Designing a nanobody against a DUF971 domain-containing protein

The surface covered here is a patch of strands and adjoining loops on a DUF971 domain-containing protein from an Acidobacteriota bacterium. The binder is a nanobody that approaches it with three loops, CDR1, CDR2 and CDR3. Every structure and every effect on binding comes from computer models of the interface, with nothing measured.

The target sequence is: MTESYDRQAPETLALTGDNHVLQINWDDAHVSRHRLDALRAECPCAHCQGHSPEQSLNLTPAQFAGIQLTDMAVVGRYAYNLVFSDGHNTGIYTLKILYELPNSA

The starting nanobody is: QVQLVETGGGLVQPGGSLRLSCTASGFGDKWPLMTWYRQAPGKQRELVAVIGLSGKSTNYTDSVRGRFTISRDNTKNMVYLQMNSLKPEDTAVYYCNVFPRGSWGQGTQVTVSS

This is the structural model for those sequences.
Amino acid sequence: MTESYDRQAPETLALTGDNHVLQINWDDAHVSRHRLDALRAECPCAHCQGHSPEQSLNLTPAQFAGIQLTDMAVVGRYAYNLVFSDGHNTGIYTLKILYELPNSA
Amino acid sequence: QVQLVETGGGLVQPGGSLRLSCTASGFGDKWPLMTWYRQAPGKQRELVAVIGLSGKSTNYTDSVRGRFTISRDNTKNMVYLQMNSLKPEDTAVYYCNVFPRGSWGQGTQVTVSS
Repeated sequence: MTESYDRQAPETLALTGDNHVLQINWDDAHVSRHRLDALRAECPCAHCQGHSPEQSLNLTPAQFAGIQLTDMAVVGRYAYNLVFSDGHNTGIYTLKILYELPNSA
Repeated sequence: QVQLVETGGGLVQPGGSLRLSCTASGFGDKWPLMTWYRQAPGKQRELVAVIGLSGKSTNYTDSVRGRFTISRDNTKNMVYLQMNSLKPEDTAVYYCNVFPRGSWGQGTQVTVSS
């Protein structure tokens, strides 16, 4: 079940589930729980989306079993860069993406 | 809940240095983003610095860039703020948080005056 993003702000960001889940508690009491393998498979960068819509890579969480988050950075006012243990660091995850992405955990 | 405990504040002369410390504890295994904020008398709380999980991704408000350094120790879930070349306008209560802004601790007072 996804809810539409409308300027909600995160209140906390934590790794949970033995460091395999990114949990976001939002200011409207919504809770996002995203397995890291699912986040990696949903990476919005051009490469992971196949450089164009018609060249999608069809990534799945199973391809990233056991992936870890190695770093995270604030990008502007409304997004984060997630850095993964496979060295992938090009994804910019907006608040809208993180809020609307269905929970995987 | 998250518990935040700030220490290390004090009274210093302009040009001096202080090192603030913060421990964070609560429901999370780790905190990918940790922050320092400050609030001067009569002003709104403002973001001072943020640090990512590896300790390499940092950002600072312009007024402290080059003078303050944020760092962290993930084995202790601690974040630090090294404050050098302190100025009277740095006088404030300093708070840490586990970005964005959850509950607040008591803060630690920093006073810079001659």

Numbering runs sequentially along each chain and follows no antibody scheme. Edits are always in the nanobody, and each mutant is built on and compared with the current lead, initially the starting design.

What does D29H/K30W/W31M do to CDR1? D29 and K30 pair their backbones with target L15, D29 also hydrogen-bonds to the target backbone from G17 to N19, and W31 rests on target A14. The mutant is predicted to be damaging. It cannot be placed reliably, so its contacts are unknown, but histidine may be a poor substitute for a small carboxylate beside that target loop.

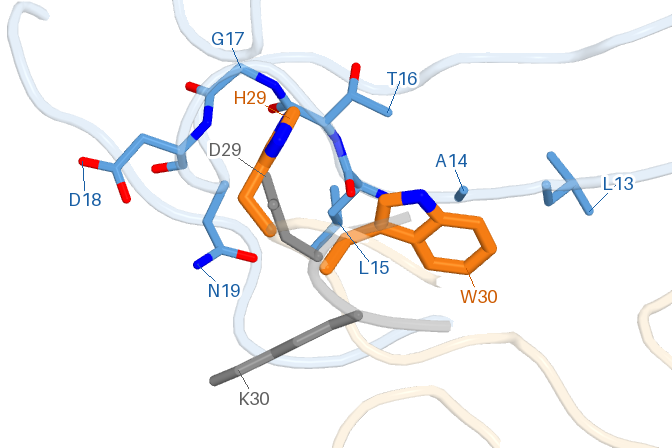
D29H and K30W, overlaid on the earlier pose near target L13 to N19, with old side chains gray, new ones orange and target residues blue. These views use one predicted model apiece and draw its polar contacts as dashes; some don't hold up in repeat predictions, and the text doesn't count them.

How about L33I/S54F/K56R? L33 lies against target M72, V74 and Y80, while in CDR2, S54 hydrogen-bonds to target D71 and K56 grazes it. These edits are predicted to destabilize the complex. No trustworthy arrangement emerges; one possibility is that phenylalanine is too bulky so near the aspartate.

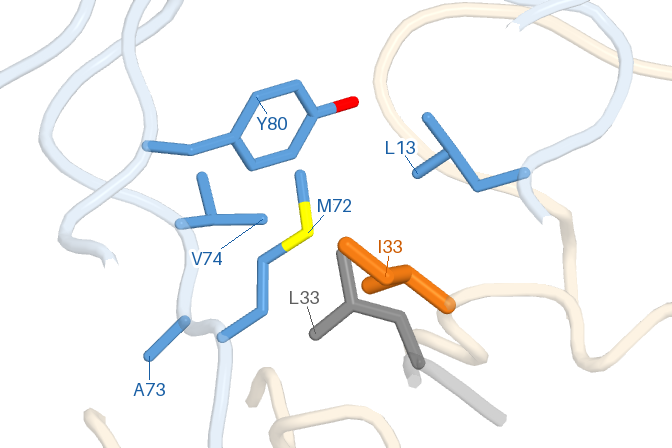
L33I beside target M72, V74 and Y80.

What happens with P32I/G52S/P100Y, an edit in each loop? P32 touches target A14, L15, L69 and M72, G52 brushes target D71 and M72, and P100 sits against target P10 and E11. The mutant is predicted to be strongly advantageous and becomes the current lead. The nanobody repositions: I32 pairs its backbone with target L13, S52 hydrogen-bonds to target D71, and Y100 meets target R77, although D29 loses its bond to target L15. Unlike proline, isoleucine has a backbone NH to offer a strand, and serine adds a hydroxyl suited to a carboxylate. Both plausibly help, but the edits share the credit.

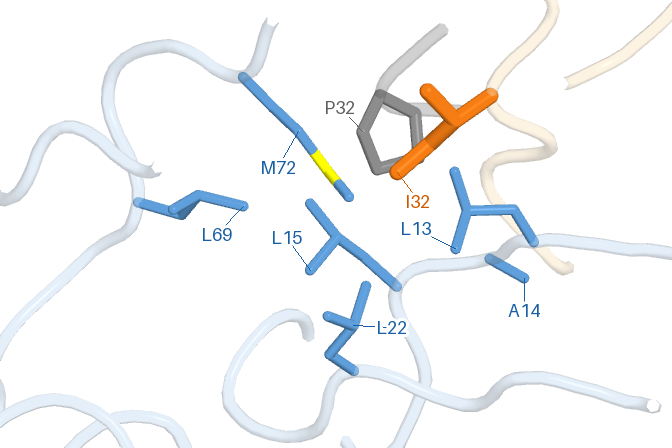
P32I among target L13, A14, L15, L22, L69 and M72.

Where does S52G/S57A/F99D take this lead? S52 bonds to target D71, S57 has no lasting partner, and F99 in CDR3 nestles among target P10, V74, R77, Y78, Y80 and L95. The combination is predicted to be severely damaging. Its placement is uncertain, and since it removes both a hydroxyl and an aromatic ring from the interface, this mutant alone cannot say which matters.

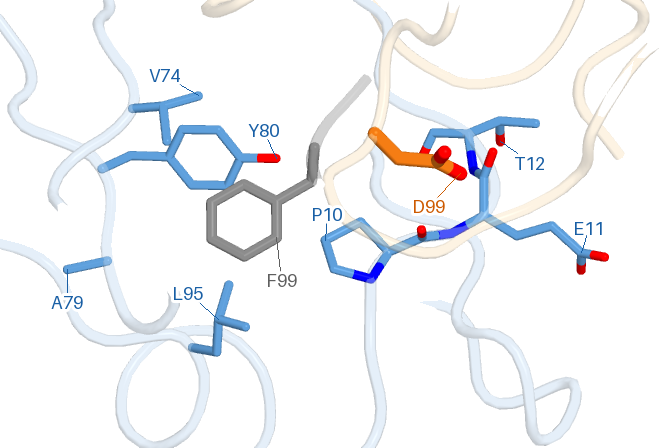
F99D, overlaid on the earlier pose, with target P10, V74, Y80 and L95.

And W31M/S52N/V98P? W31 covers target T12 to A14, S52 holds target D71, and V98 touches target P10, T12 and L13, with a backbone hydrogen bond to target Y80. They are predicted to destabilize the complex greatly. The model finds no dependable fit. Proline may distort CDR3, and asparagine may not reproduce the geometry of the serine bond.

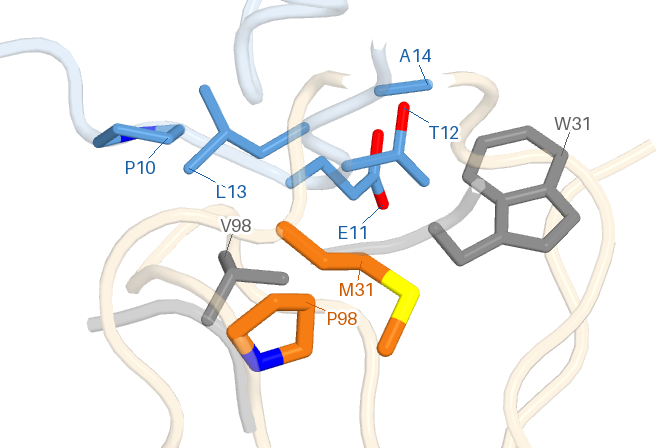
V98P and W31M, overlaid on the earlier pose, beside target P10 to A14.

What follows from V50Y/S52Y/F99P? V50 leans on target V74, S52 bonds to target D71, and F99 occupies the largely hydrophobic patch around target Y80. This mutant, too, is predicted to be very damaging. In its altered orientation, Y50 has no steady partner, Y52 lies on target A73 and V74 without the D71 bond, and P99 only skims target E11 to L13. D29 regains bonds to the target backbone, which apparently cannot offset the losses.

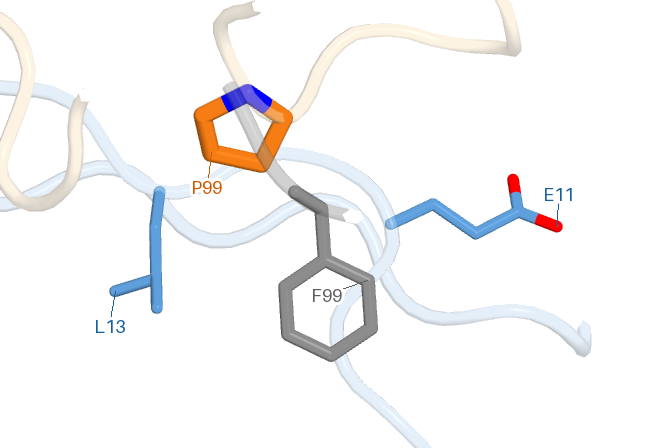
F99P near target E11 and L13, with the old binder overlaid on the new pose.

Now, what of D29Y/L53F/S54G? D29 touches target T16, L53 contacts target L69, D71 and M72, and S54 bonds to target D71 through both side chain and backbone. The set is predicted to destabilize the complex substantially. The nanobody moves, Y29 lies on target A14 and T16, and F53 reaches target L15, while F53 and G54 keep the backbone bonds. Binder M34 leaves target M72, V74 and Y80, but the contacts do not clearly explain so large a loss.

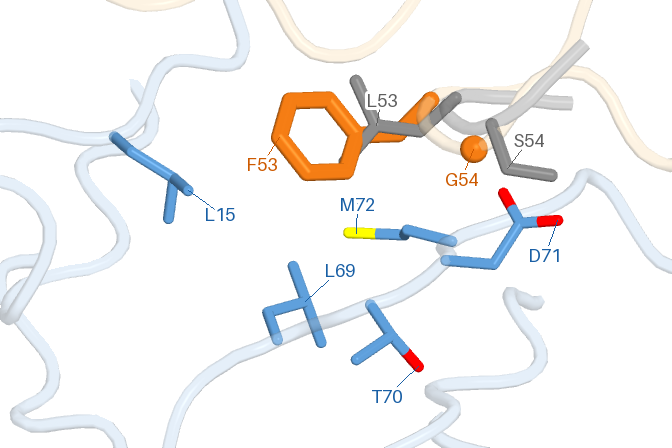
L53F and S54G beside target L15 and L69 to M72.

How does D29V/S54Y/Y100D compare? D29 is against target T16, S54 against target D71 and Y100 against target R77. The mutant is predicted to be highly damaging. An aspartate might seem a natural partner for the arginine, but no credible complex forms in the model to show such a pair. As with phenylalanine, a ring at position 54 may crowd target D71.

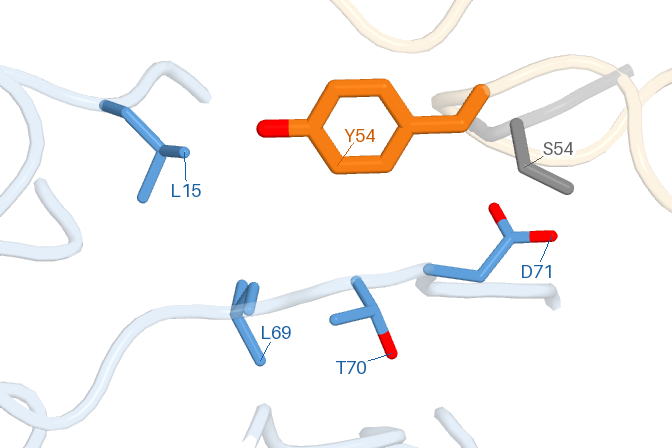
S54Y near target L15, L69, T70 and D71.

What would K30R/S52L/S54A bring? K30 pairs its backbone with target L15 and touches target N19, and both serines bond to target D71. The edits are predicted to destabilize the complex sharply. The binding mode is unresolved, though removing both hydroxyls probably leaves the aspartate short of polar partners.

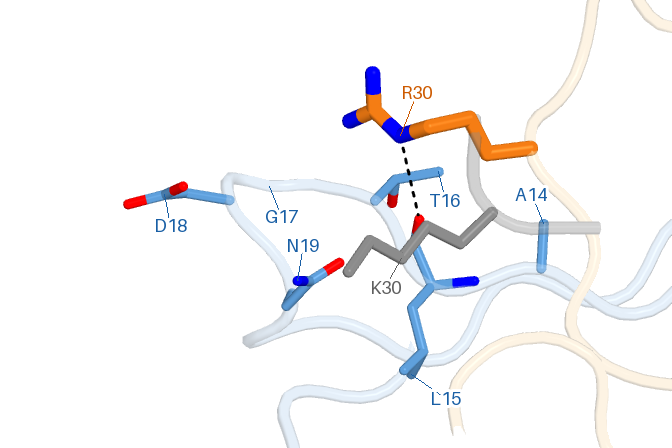
K30R alongside target A14 to N19.

Consider K56R/V98L/R101H: how does it fare? K56 grazes target D71, and V98 contacts target P10, T12, L13 and Y80. R101 bonds to the backbone of target R7 and forms a salt bridge with target D27. The mutant is predicted to be seriously damaging. In a displaced complex, R56 makes only glancing contact, L98 touches just target E11, and H101 loses both polar links. Histidine, shorter and mostly uncharged, probably cannot do the arginine's job.

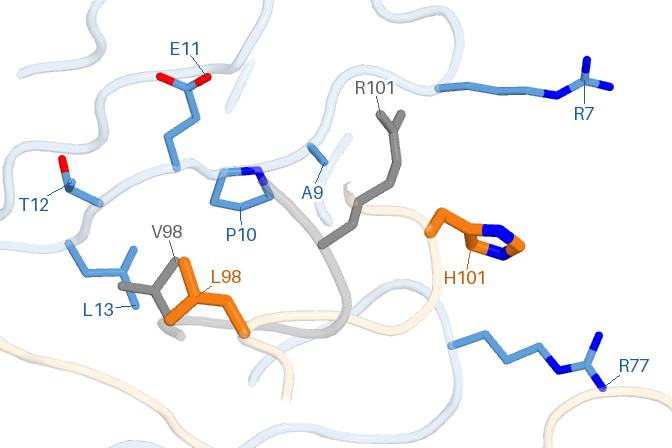
V98L and R101H with target R7, A9 to L13 and R77.

What about S54G/S57A/F99D? S54 bonds to target D71, S57 has no regular contact, and F99 fills the patch around target V74 and Y80. This mutant is predicted to be advantageous and takes over as the current lead. The nanobody settles differently: G54 keeps a backbone bond to target D71, A57 brushes target D71 and A73, and D99 touches target T12. Binder M34 leaves the hydrophobic patch, while F27 gains target T12, T16 and Q23.

Neither the ring at 99 nor the hydroxyl at 54 is therefore indispensable in the models. S57A/F99D fared badly with S52G and well with S54G, which suggests that S52 is the more valuable serine, although glycine at 54 may help in its own right.

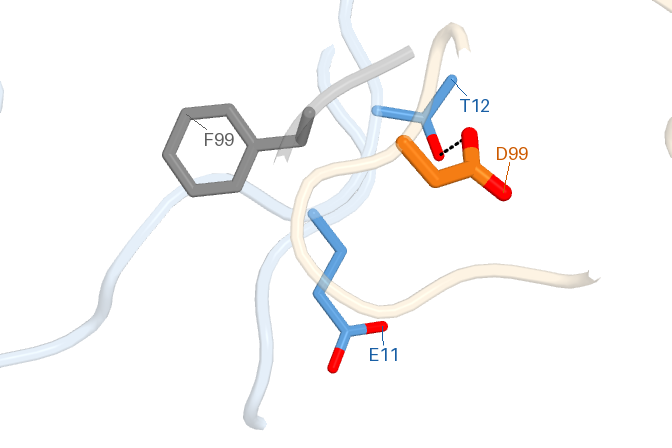
F99D near target E11 and T12, with the old binder overlaid on the new pose.

How does this lead respond to V98Y/D99N/Y100E? V98 now skims target E11 and T12, D99 touches target T12, and Y100 pairs its backbone with target E11. The edits are predicted to destabilize the complex markedly. Y98 meets target T12 and N99 bonds to the backbone of target E11, but E100 has no stable contact and F27 loses its partners. A glutamate may be unwelcome so close to the target's own E11.

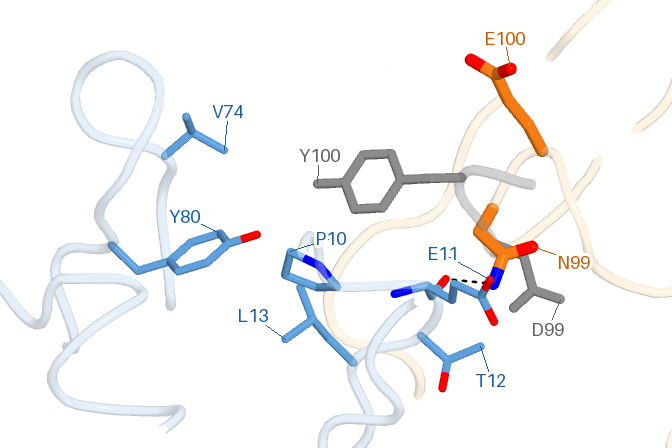
D99N and Y100E with target P10 to L13, V74 and Y80.

What is the effect of F27Y/G28D/K30Y? F27 lies across target T12, T16 and Q23, G28 lightly touches target A14 to T16, and K30 pairs with target L15. The mutant is predicted to be heavily damaging. Its position cannot be established, but giving up glycine may restrict the bend that CDR1 needs along this strand.

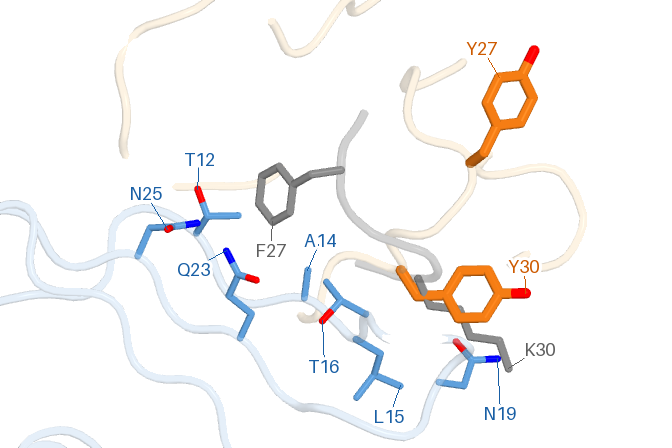
K30Y and F27Y near target T12, L15, T16, N19 and Q23.

What comes of K30I/S52D/L53I? K30 contacts target L15 and N19, S52 bonds to target D71, and L53 touches target L69 and D71, with a backbone bond to the latter. Together they are predicted to destabilize the complex severely. I30 keeps the lysine's contacts, whereas D52 brings a negative charge next to target D71. I53 touches target L15 and D71, but the backbone bonds from positions 53, 54 and 56 all disappear. Charge repulsion is a likely contributor.

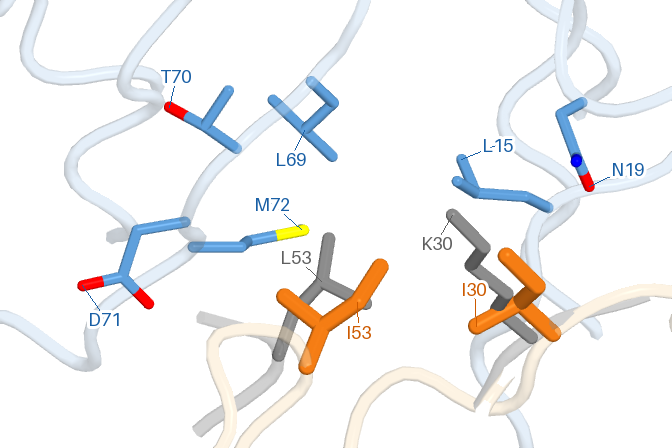
L53I and K30I with target L15, N19 and L69 to M72.

And if the edits are L53F/G55N/Y100F? L53 lies against target L69 and D71, G55 just reaches target D71, and Y100 pairs with the backbone of target E11. The result is predicted to be strongly damaging. There is no reliable structure to explain it, though both mutants carrying L53F do poorly, and asparagine may strain the glycine-rich CDR2 turn.

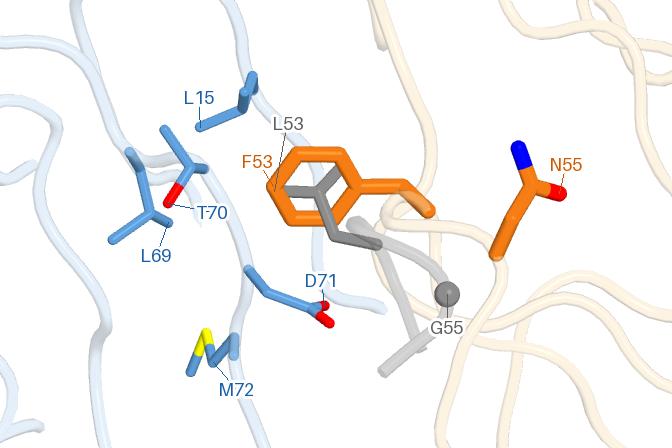
L53F and G55N beside target L15 and L69 to M72.

What does F27T/S52R/K56Y do? F27 spans target T12, T16 and Q23, while the S52 side chain and K56 backbone bond to target D71. The mutant is predicted to be damaging. R52 does form a salt bridge with target D71, but Y56 disengages, T27 makes only faint contact, L53 loses its backbone bond, and R101 loses a salt bridge to target E11. The new charge pair seemingly cannot repay these losses.

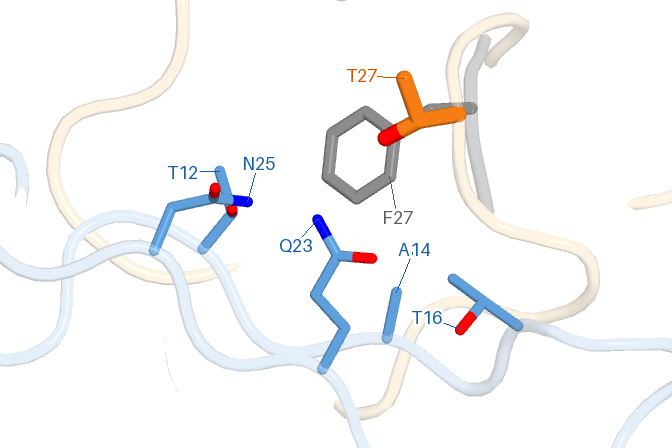
F27T near target T12, T16 and Q23.

What happens under G28I/D29S/I32S? G28 brushes target A14 to T16, and D29 bonds to the backbone of target L15 and G17 to N19. I32 pairs with target L13 and sits among target A14, L15, L22 and M72. The edits are predicted to destabilize the complex greatly. No convincing docking results, plausibly because serine supplies neither the aspartate's charge nor the isoleucine's hydrophobic bulk.

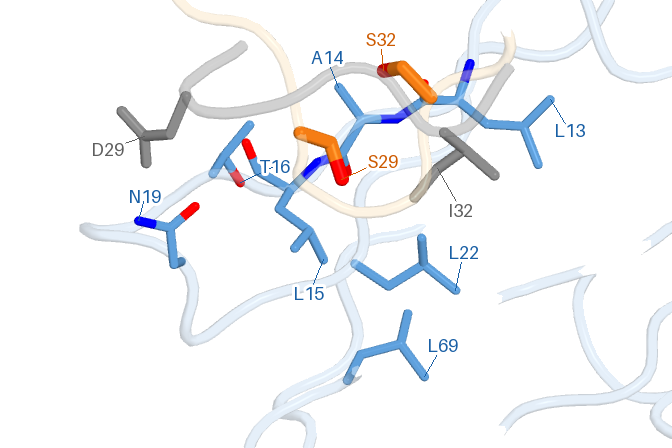
I32S and D29S, overlaid on the earlier pose, with target L13 to T16, N19, L22 and L69.

The best design overall carries P32I/G52S/P100Y followed by S54G/S57A/F99D. It is predicted to be strongly advantageous relative to the start, and its interface is modelled with confidence.

Its sequence is: QVQLVETGGGLVQPGGSLRLSCTASGFGDKWILMTWYRQAPGKQRELVAVISLGGKATNYTDSVRGRFTISRDNTKNMVYLQMNSLKPEDTAVYYCNVDYRGSWGQGTQVTVSS

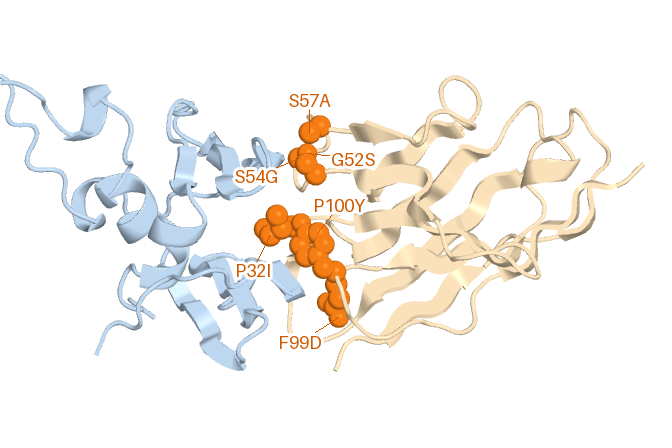
The whole final complex, with the target pale blue, the binder pale orange and side chains that differ from the start as orange spheres.

What, then, does this target want? The predictions favor backbone pairing along target E11 to L15, supplied by binder D29, K30, I32 and Y100. Around it they favor a hydrophobic side chain at 32 for target L13, L15, L22 and M72, aromatic rings at 27 and 31, and aspartate at 29 for the target loop from G17 to N19. At target D71 they favor a small hydrogen-bond donor at 52, leucine at 53 and a compact turn that presents the backbone of 53, 54 and 56. Arginine at 101 provides a charge partner for target E11, while position 99 need not be hydrophobic.

The predictions argue against negative charge at 52 or 100, rings at 53 or 54, and replacing the glycines at 28 and 55. Because every mutant combines several edits, these preferences remain inferences about each position.